The target is an Sm domain-containing protein from Candidatus Verstraetearchaeota.

Target sequence: MPFIKGRSRCEEMSVTSGGRRFIAELNGFVDKSVKVVTVRGTSYEGKLIGYEAGTLTICLEDATVNKEKYSRAIIRGDAISEILLKEKPFDMKGLSDRLQKMFPNMVKYYEDAGFITVMERIRVTVDGVEGTGPMVERVKKVYDTYVLEMKGA

Starting binder sequence: QRTFYENLRLMQRAIAREHPRHGRELERFIERMLRAGKLREGGPQSDETKDEVQEFLLRLFDAIDAEEQ

Predicted complex (target, then binder):
Amino acid sequence: MPFIKGRSRCEEMSVTSGGRRFIAELNGFVDKSVKVVTVRGTSYEGKLIGYEAGTLTICLEDATVNKEKYSRAIIRGDAISEILLKEKPFDMKGLSDRLQKMFPNMVKYYEDAGFITVMERIRVTVDGVEGTGPMVERVKKVYDTYVLEMKGA
Amino acid sequence: QRTFYENLRLMQRAIAREHPRHGRELERFIERMLRAGKLREGGPQSDETKDEVQEFLLRLFDAIDAEEQ
């Protein structure tokens, strides 16, 4: 039986910092197409729609395994060898850094909750820009440009 | 955690390093907002104050962009 040593290199960081970074990375896989390889060598392909952080038990939507489709698949964490993402996750940290260049010291990235605030008035998520005020359109331009760059990279 | 005022002052200093004249304009704006009682040094700011700051910064950034062309 293969030993899954080092399957989560992100956890080399401190317990509080490493655990939060690992969860942030895994959240980037949610709603994305993933390939899951089990310790027995079986491959699942489907959309990751949920997980349990403590066990890494996951739920896939529209899963394919052995050429059969299932609308839902739950795979126990101790059965997982690898979770592979083909697409780049949306890089909220990179967006935050770009916003900070325009709004020095007025950008806060709440990594665990998955949003950015600008001037304590404008909220940015993977889904877009929310808020009121005259600066919203300028922030939306940065977001839209960033989205296009992620698609073209 | 720094307050809104503290972050705005740090932003003003960052702008002033690259654009001294525009940095002074932002400093004068901050002073006017304090004197008018619209901007508080401590605690949260009203939504109206945040919107006024946004409006000023938009004009400032537009002026900086125009100068760099």
């Amino acid at each position: 039986m293969p030993f899954i040593k080092g399957r989560s290199r992100c956890e080399e960081m401190s317990v509080t910092s490493g655990g939060r970074r690992f969860i942030a990375e895994l959240n980037g896989f949610v709603d994305k197409s993933v390939k899951v390889v089990t310790v027995r060598g079986t491959s699942y392909e489907g959309k990751l729609i949920g997980y349990e952080a403590g066990t890494l038990t996951i739920c896939l939507e529209d899963a394919t395994v052995n050429k059969e489709k299932y609308s839902r698949a739950i795979i126990r964490g101790d059965a997982i060898s690898e979770i592979l993402l083909k697409e780049k996750p949306f890089d909220m940290k990179g967006l935050s850094d770009r916003l900070q260049k325009m709004f020095p010291n007025m950008v806060k990235y709440y990594e665990d909750a998955g949003f950015i605030t600008v001037m304590e008035r404008i909220r940015v998520t993977v889904d877009g820009v929310e808020g009121t005020g005259p600066m919203v359109e300028r922030v939306k331009k940065v977001y839209d440009t960033y989205v296009l760059e992620m698609k073209g990279a | 955690q720094r307050t809104f005022y503290e972050n705005l002052r740090l932003m003003q200093r960052a702008i002033a390093r690259e654009h001294p004249r525009h940095g002074r304009e932002l400093e004068r704006f901050i002073e006017r907002m304090l004197r008018a009682g619209k901007l508080r040094e401590g605690g949260p700011q009203s939504d109206e104050t945040k919107d006024e700051v946004q409006e000023f910064l938009l004009r400032l950034f537009d002026a900086i962009d125009a100068e760099e062309q």

All structures and outcomes here are a model's predictions, and none has been verified by experiment.

## Trial 1

What do Q1K, at the binder's N-terminus, and L57N, in its third helix, do to the starting design?

Prediction: The variant is predicted to bind far worse, so the starting design remains the current lead. Originally, Gln1 only grazes target Lys108, and Leu57 lightly brushes target Met119 and Met135. With both replacements, the model cannot place the binder reliably. Such marginal contacts do not explain so large a loss.

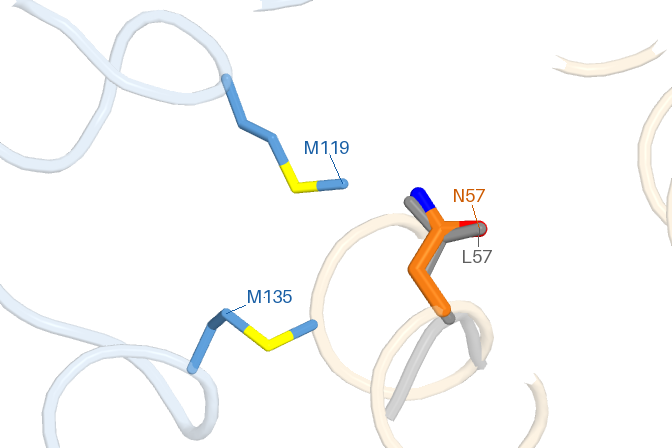
L57N beside target Met119 and Met135, with the old side chain in gray, the new one in orange and target residues in blue. These views use one predicted model apiece and draw its polar contacts as dashes; a bond that most other predictions lack is treated as absent in the text.

## Trial 2

How does K50R, in the binder's third helix, fare?

Prediction: Predicted binding is weaker. Like the lysine, Arg50 forms a salt bridge with target Glu120 and lies against target Arg121. However, binder Asp47 loses its salt bridge to Arg121, and new contacts with target Met106 and Met119 do not compensate. The bulkier positive group may disturb the pairing around Arg121.

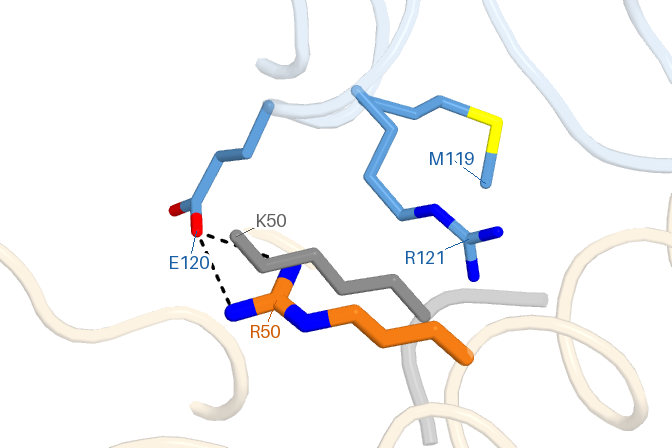
K50R with target Met119, Glu120 and Arg121.

## Trial 3

What happens with E31D in the second helix and F61M in the third?

Prediction: This pair is superior by the score and becomes the current lead. Binder position 31 makes no lasting contact with the target in either form. Met61 keeps the phenylalanine's contacts with target Phe103, Met135 and Arg138, and also reaches Met102. A flexible chain may suit this largely hydrophobic patch better than a rigid ring, although neither replacement is tested alone.

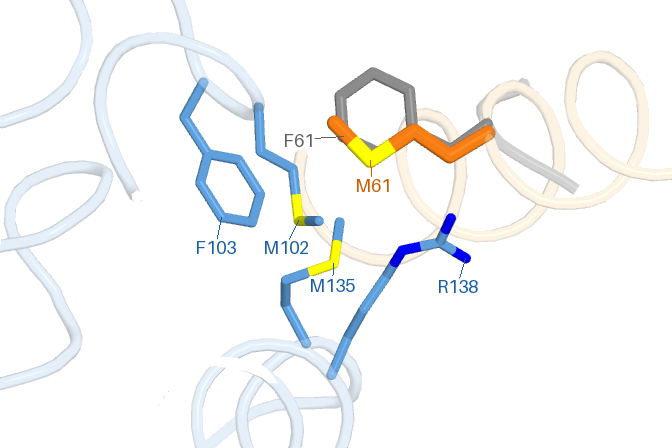
F61M among target Met102, Phe103, Met135 and Arg138.

## Trial 4

What does K50R do now that the binder carries Asp31 and Met61?

Prediction: It is predicted to bind worse than the current lead. Here Lys50 hydrogen-bonds to the backbone of target Glu120 as well as pairing with its side chain. Arg50 keeps the salt bridge but loses the backbone bond. Both trials suggest that arginine is an awkward neighbour for target Arg121.

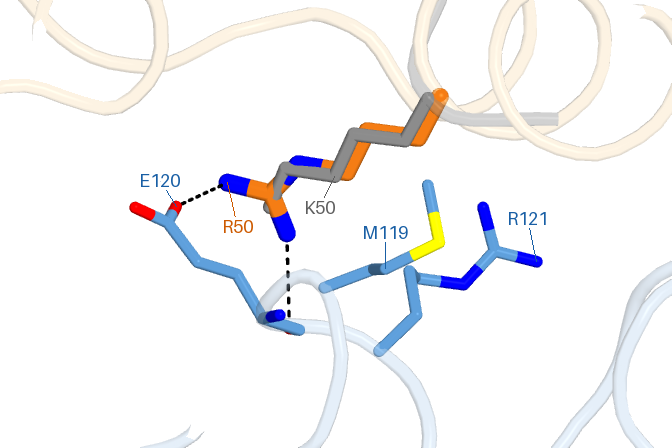
K50R beside target Met119, Glu120 and Arg121.

## Trial 5

How do F4Y in the first helix, G42D in a loop and D65E in the third helix fare together?

Prediction: Predicted binding is stronger, and all three pass into the current lead. Tyr4 rests against target Met106 and Glu120 as phenylalanine did, Glu65 preserves the salt bridge to target Arg138, and binder position 42 stays out of the interface.

Elsewhere, binder Asp51, Gln54 and Leu57 gain contact with target Pro134, Arg121 and Phe103, respectively, while binder Lys50 gives up its salt bridge. The binder may sit more snugly, but no single replacement can be credited.

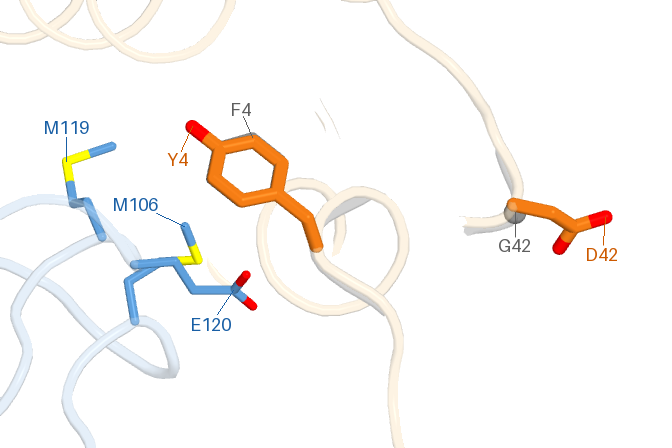
F4Y and G42D, with target Met106, Met119 and Glu120.

## Trial 6

What follows from reversing position 4 with Y4F while adding K50Y?

Prediction: The score is about the same, and the current lead stands. Phe4 retains contact with target Met106 and Glu120. Tyr50 still lies along target Glu120 and Arg121 and hydrogen-bonds to Glu120, although binder Asp51 loses its salt bridge to Arg121. A positive charge at binder position 50 appears dispensable.

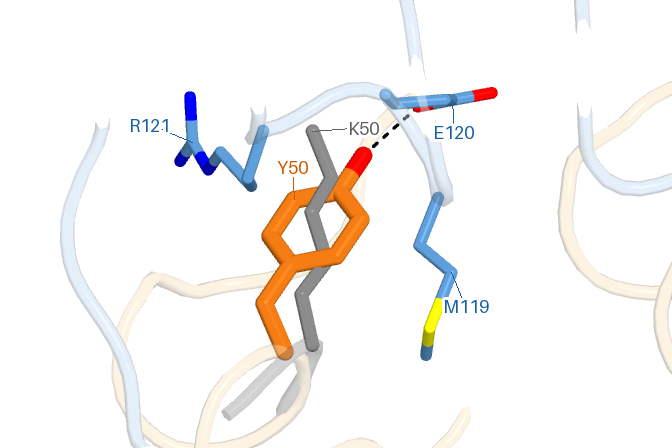
K50Y with target Met119, Glu120 and Arg121.

## Trial 7

What if Y4F comes with L10R in the first helix and E55K in the third?

Prediction: This combination is far inferior by the score. Locally, little seems amiss: Phe4 adds contact with target Met119, Arg10 hydrogen-bonds to target Asn105, and Lys55 still meets target Pro134. Yet binder Leu57 loses target Phe103 and Met135, and binder Gln54 loses target Arg121. Added positive charge may be unwelcome on a target face bearing Arg121 and Arg138, though the replacements are not separated.

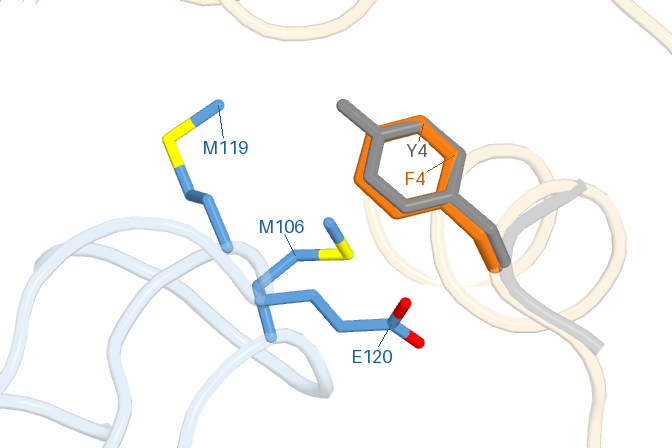
Y4F beside target Met106, Met119 and Glu120.

## Trial 8

How does the binder respond to A14W in the first helix together with M61V?

Prediction: Predicted binding is much weaker. Trp14 touches target Pro104, as the small alanine did. Val61 only skims target Met102 and Phe103 and no longer reaches Met135, while binder Leu57 also loses hydrophobic contacts. Valine is probably too short for this patch, but the tryptophan's bulk could contribute too.

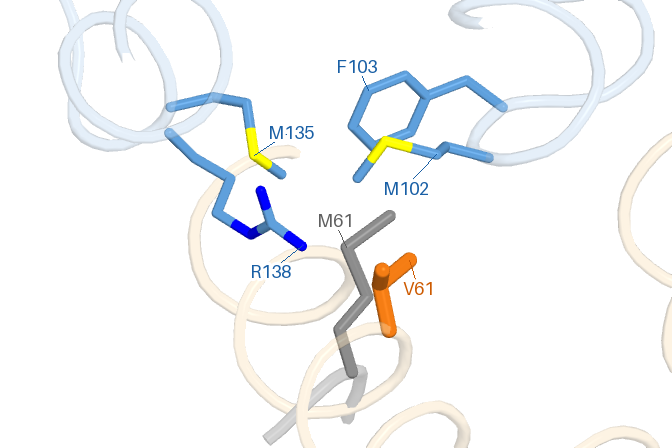
M61V with target Met102, Phe103, Met135 and Arg138.

## Trial 9

What is the effect of M11F, in the first helix?

Prediction: The design is predicted to bind worse. Phe11 meets the same target residues as methionine: Phe103, Pro104 and Met106. The losses fall on the binder's third helix, where Asp51 leaves target Pro134 and Leu57 leaves target Phe103 and Met135. The bulky phenyl ring may nudge that helix out of position.

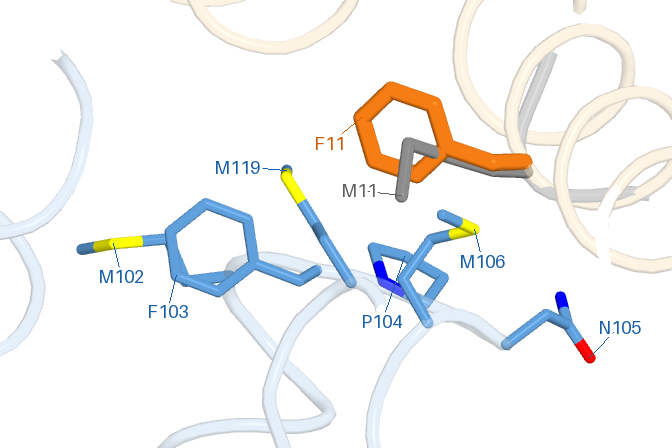
M11F against the target stretch from Met102 to Met106, with Met119.

## Trial 10

What comes of L8E and L10A in the first helix, combined with E55S?

Prediction: Predicted binding is essentially unchanged, and the replacements are not kept. Glu8, like leucine, just brushes target Met106. Ala10 stays against target Asn105 and adds a hydrogen bond involving the backbone, while Ser55 maintains contact with target Pro134. Binder positions 10 and 55 seem not to need long side chains.

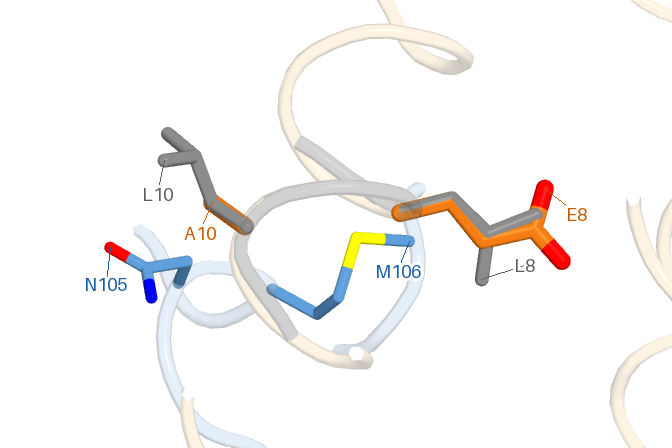
L10A and L8E near target Asn105 and Met106.

## Trial 11

Does L58I, in the third helix, make a difference?

Prediction: The variant is predicted to bind about as well as the current lead, which stays. Leu58 touches target Met135 and Arg138, whereas Ile58 touches Pro134 and Met135. Binder Met61 picks up the Arg138 contact, and binder Gln54 and Leu57 lose some of theirs. Either hydrophobic isomer appears to serve here.

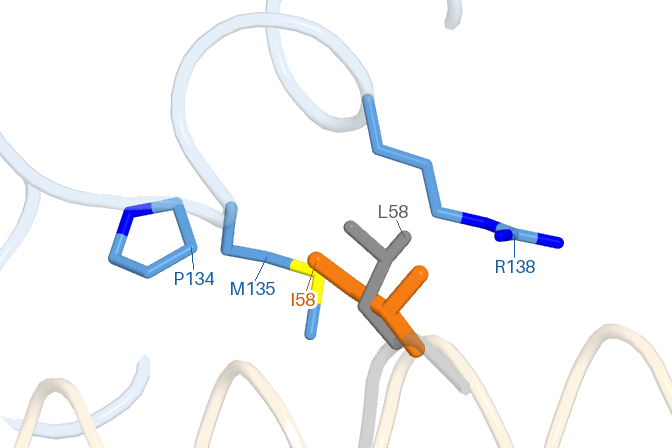
L58I with target Pro134, Met135 and Arg138.

## Trial 12

What does Q54E, in the third helix, do?

Prediction: It is predicted to bind better and becomes the current lead. Glu54 preserves the glutamine's contacts with target Pro134 and Met135, including the hydrogen bond to the Met135 backbone. It gives up target Met119 but turns a simple contact with target Arg121 into a salt bridge.

Binder Tyr4 and Leu8 gain contact with target Met119 and Met106, respectively, while binder Lys50 lets go of target Glu120. The likeliest source of the gain is a complementary charge added with almost no change in shape.

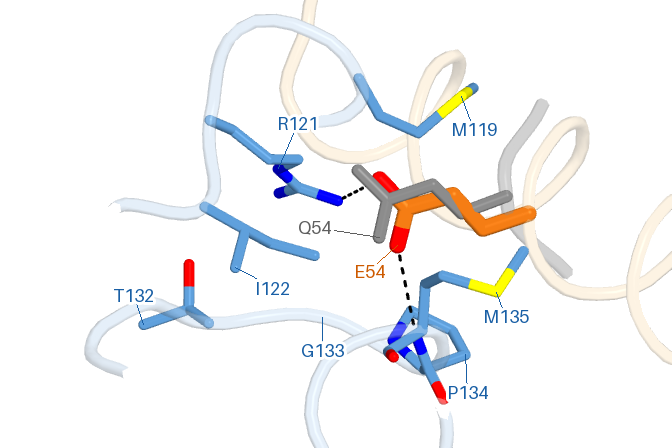
Q54E among target Met119, Arg121, Pro134 and Met135.

## Trial 13

How do Y4F, M11Q and K50R perform as a set?

Prediction: The variant is predicted to bind far worse. Phe4 loses the tyrosine's hold on target Met106, Met119 and Glu120. Gln11 keeps target Met106 but loses Phe103 and Pro104. Arg50 hydrogen-bonds to the backbone of target Met119, yet brings its positive charge close to target Arg121.

Binder Asp47 also loses its salt bridge, and binder Glu54 its hydrogen bond to the target backbone. Lost hydrophobic contact and charge repulsion plausibly add up, in unknown proportions.

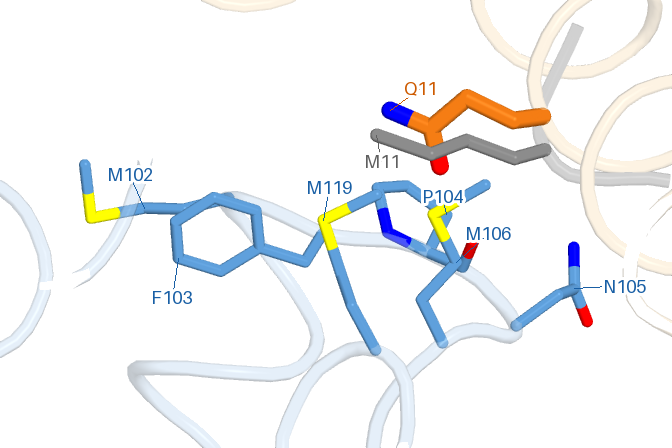
M11Q beside the target stretch from Met102 to Met106, with Met119.

## Trial 14

What happens with N7I, in the first helix?

Prediction: The result is inferior by the score. Asn7 lies against target Met106 and hydrogen-bonds to target Glu120. Ile7 touches target Asn105 and Met106, but its side chain cannot form that bond, and binder Tyr4 loses target Met119 and Glu120. The asparagine probably helps anchor this end of the helix.

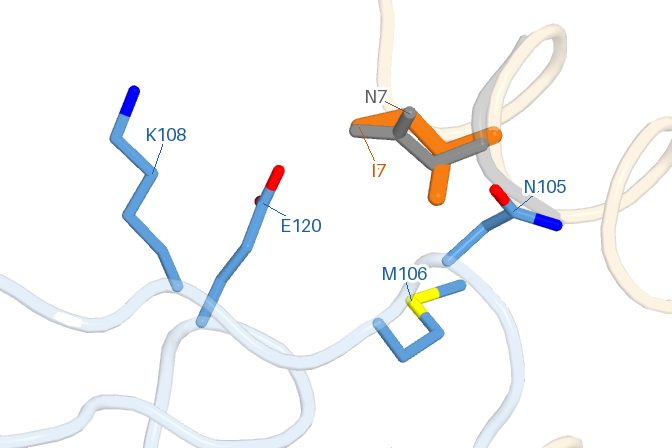
N7I with target Asn105, Met106, Lys108 and Glu120.

## Trial 15

How does L57S compare with the current lead?

Prediction: The two are roughly level by the score, so leucine stays. Leu57 rests on target Met119, whereas Ser57 only grazes Met119 and Met135. Binder Tyr4 and Leu8 also shed contacts with target methionines. Since a small polar residue is tolerated, loss of the leucine alone is unlikely to explain the first trial.

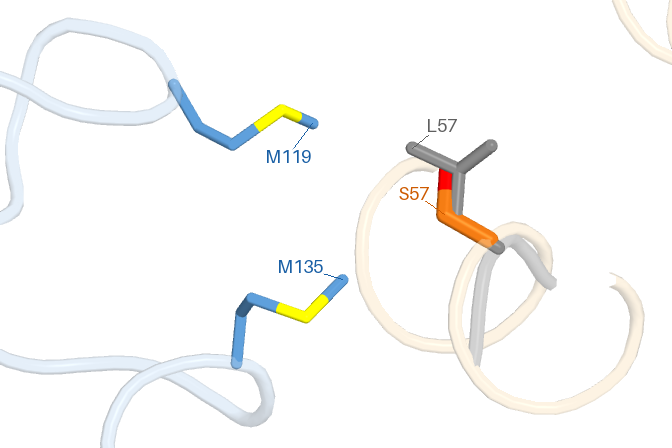
L57S near target Met119 and Met135.

## Trial 16

What about P44A in a loop, together with D47E and K50F in the third helix?

Prediction: Predicted binding holds steady, and the current lead is retained. Binder position 44 has no persistent target contact either way. Glu47 keeps the aspartate's salt bridge to target Arg121, and Phe50 lies against that arginine as lysine did. This again suggests that binder position 50 can do without a charge.

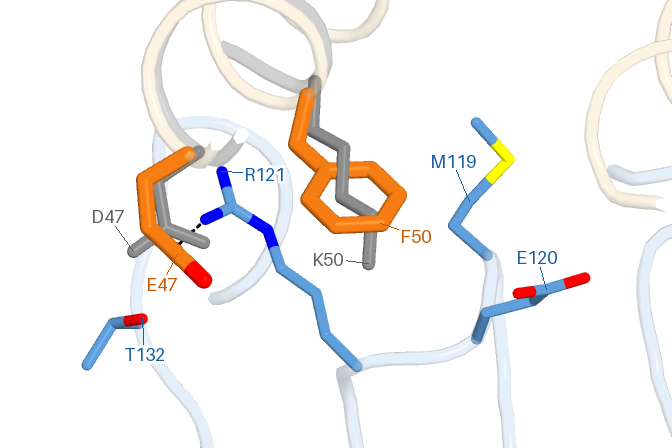
K50F and D47E with target Met119, Glu120, Arg121 and Thr132.

## Trial 17

What does T3Y, in the binder's N-terminal loop, change?

Prediction: The score hardly moves, and the replacement is not adopted. Threonine and tyrosine alike make only glancing contact with target Glu120, so the ring seems to find little to engage. A new backbone hydrogen bond between binder Asp47 and target Arg121 brings no clear benefit.

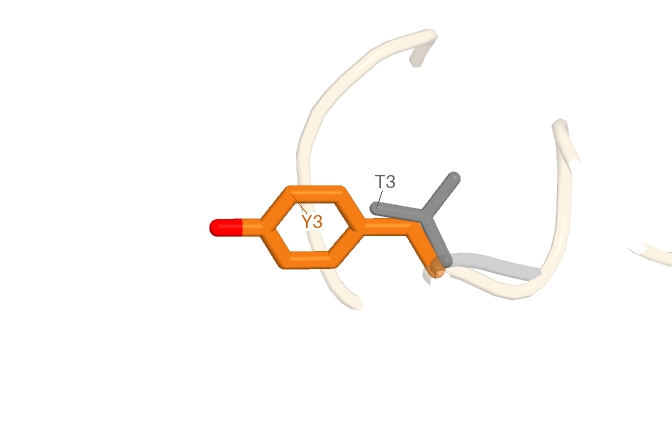
T3Y, with no target residue near enough to be drawn.

## Trial 18

How does M11H, in the first helix, fare?

Prediction: It is predicted to bind about equally well, so methionine remains. His11 preserves contact with target Phe103, Pro104 and Met106 and adds a hydrogen bond to the Pro104 backbone. Binder Gln1 and Glu54 gain contacts, while binder Tyr4, Asn7 and Leu8 lose some with target methionines. Histidine's smaller ring and its hydrogen bond may explain why it is tolerated better than phenylalanine.

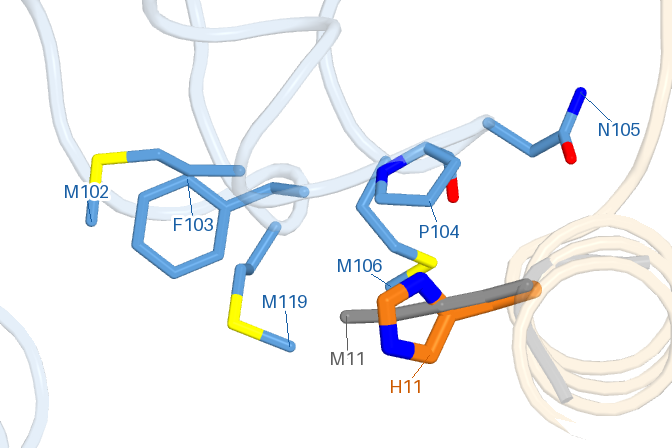
M11H against the target stretch from Met102 to Met106, with Met119.

## The final design

The best design overall comes from trial 12 and carries F4Y, E31D, G42D, Q54E, F61M and D65E. It is predicted to bind far better than the starting design, and its interface is modelled with confidence.

Final binder sequence: QRTYYENLRLMQRAIAREHPRHGRELERFIDRMLRAGKLREDGPQSDETKDEVEEFLLRLMDAIEAEEQ

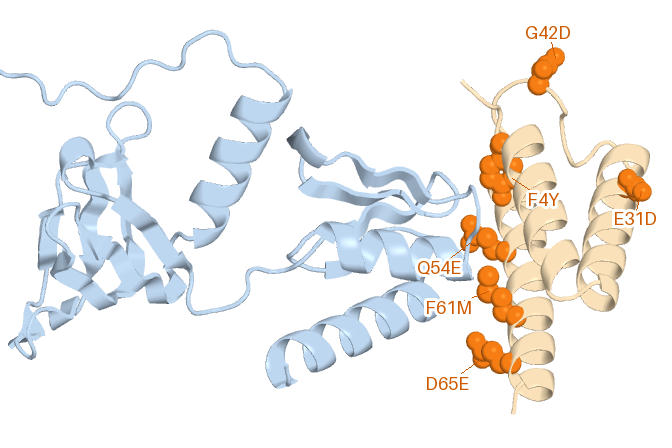
The whole final complex, with the target in pale blue, the binder in pale orange and side chains that differ from the start as orange spheres.

## What this target wants from a binder

The predictions favor a hydrophobic centre flanked by acidic side chains. On the binder's third helix, Asp47, Asp51 and Glu54 pair with target Arg121, while Asp62 and Glu65 pair with target Arg138. Glutamate at binder position 54, which also bonds to the target's Met135 backbone, is the only replacement shown to improve the score on its own. Between these acidic groups, the binder does well with leucine or isoleucine at 58 and a long, flexible methionine at 61, together covering target Phe103, Pro134 and Met135.

On the binder's first helix, the predictions favor an aromatic residue at 4 against target Met106 and Glu120, asparagine at 7 to bond with Glu120, and methionine or histidine at 11 over target Phe103, Pro104 and Met106. Binder positions 3, 8, 10, 55 and 57 each accept a quite different side chain, and position 50 accepts aromatic ones.

The predictions argue against arginine at binder position 50, isoleucine at 7 and phenylalanine at 11. Evidence from combined replacements also counsels caution with Q1K plus L57N, added positive charge at 10 and 55, glutamine at 11, and tryptophan at 14 alongside valine at 61.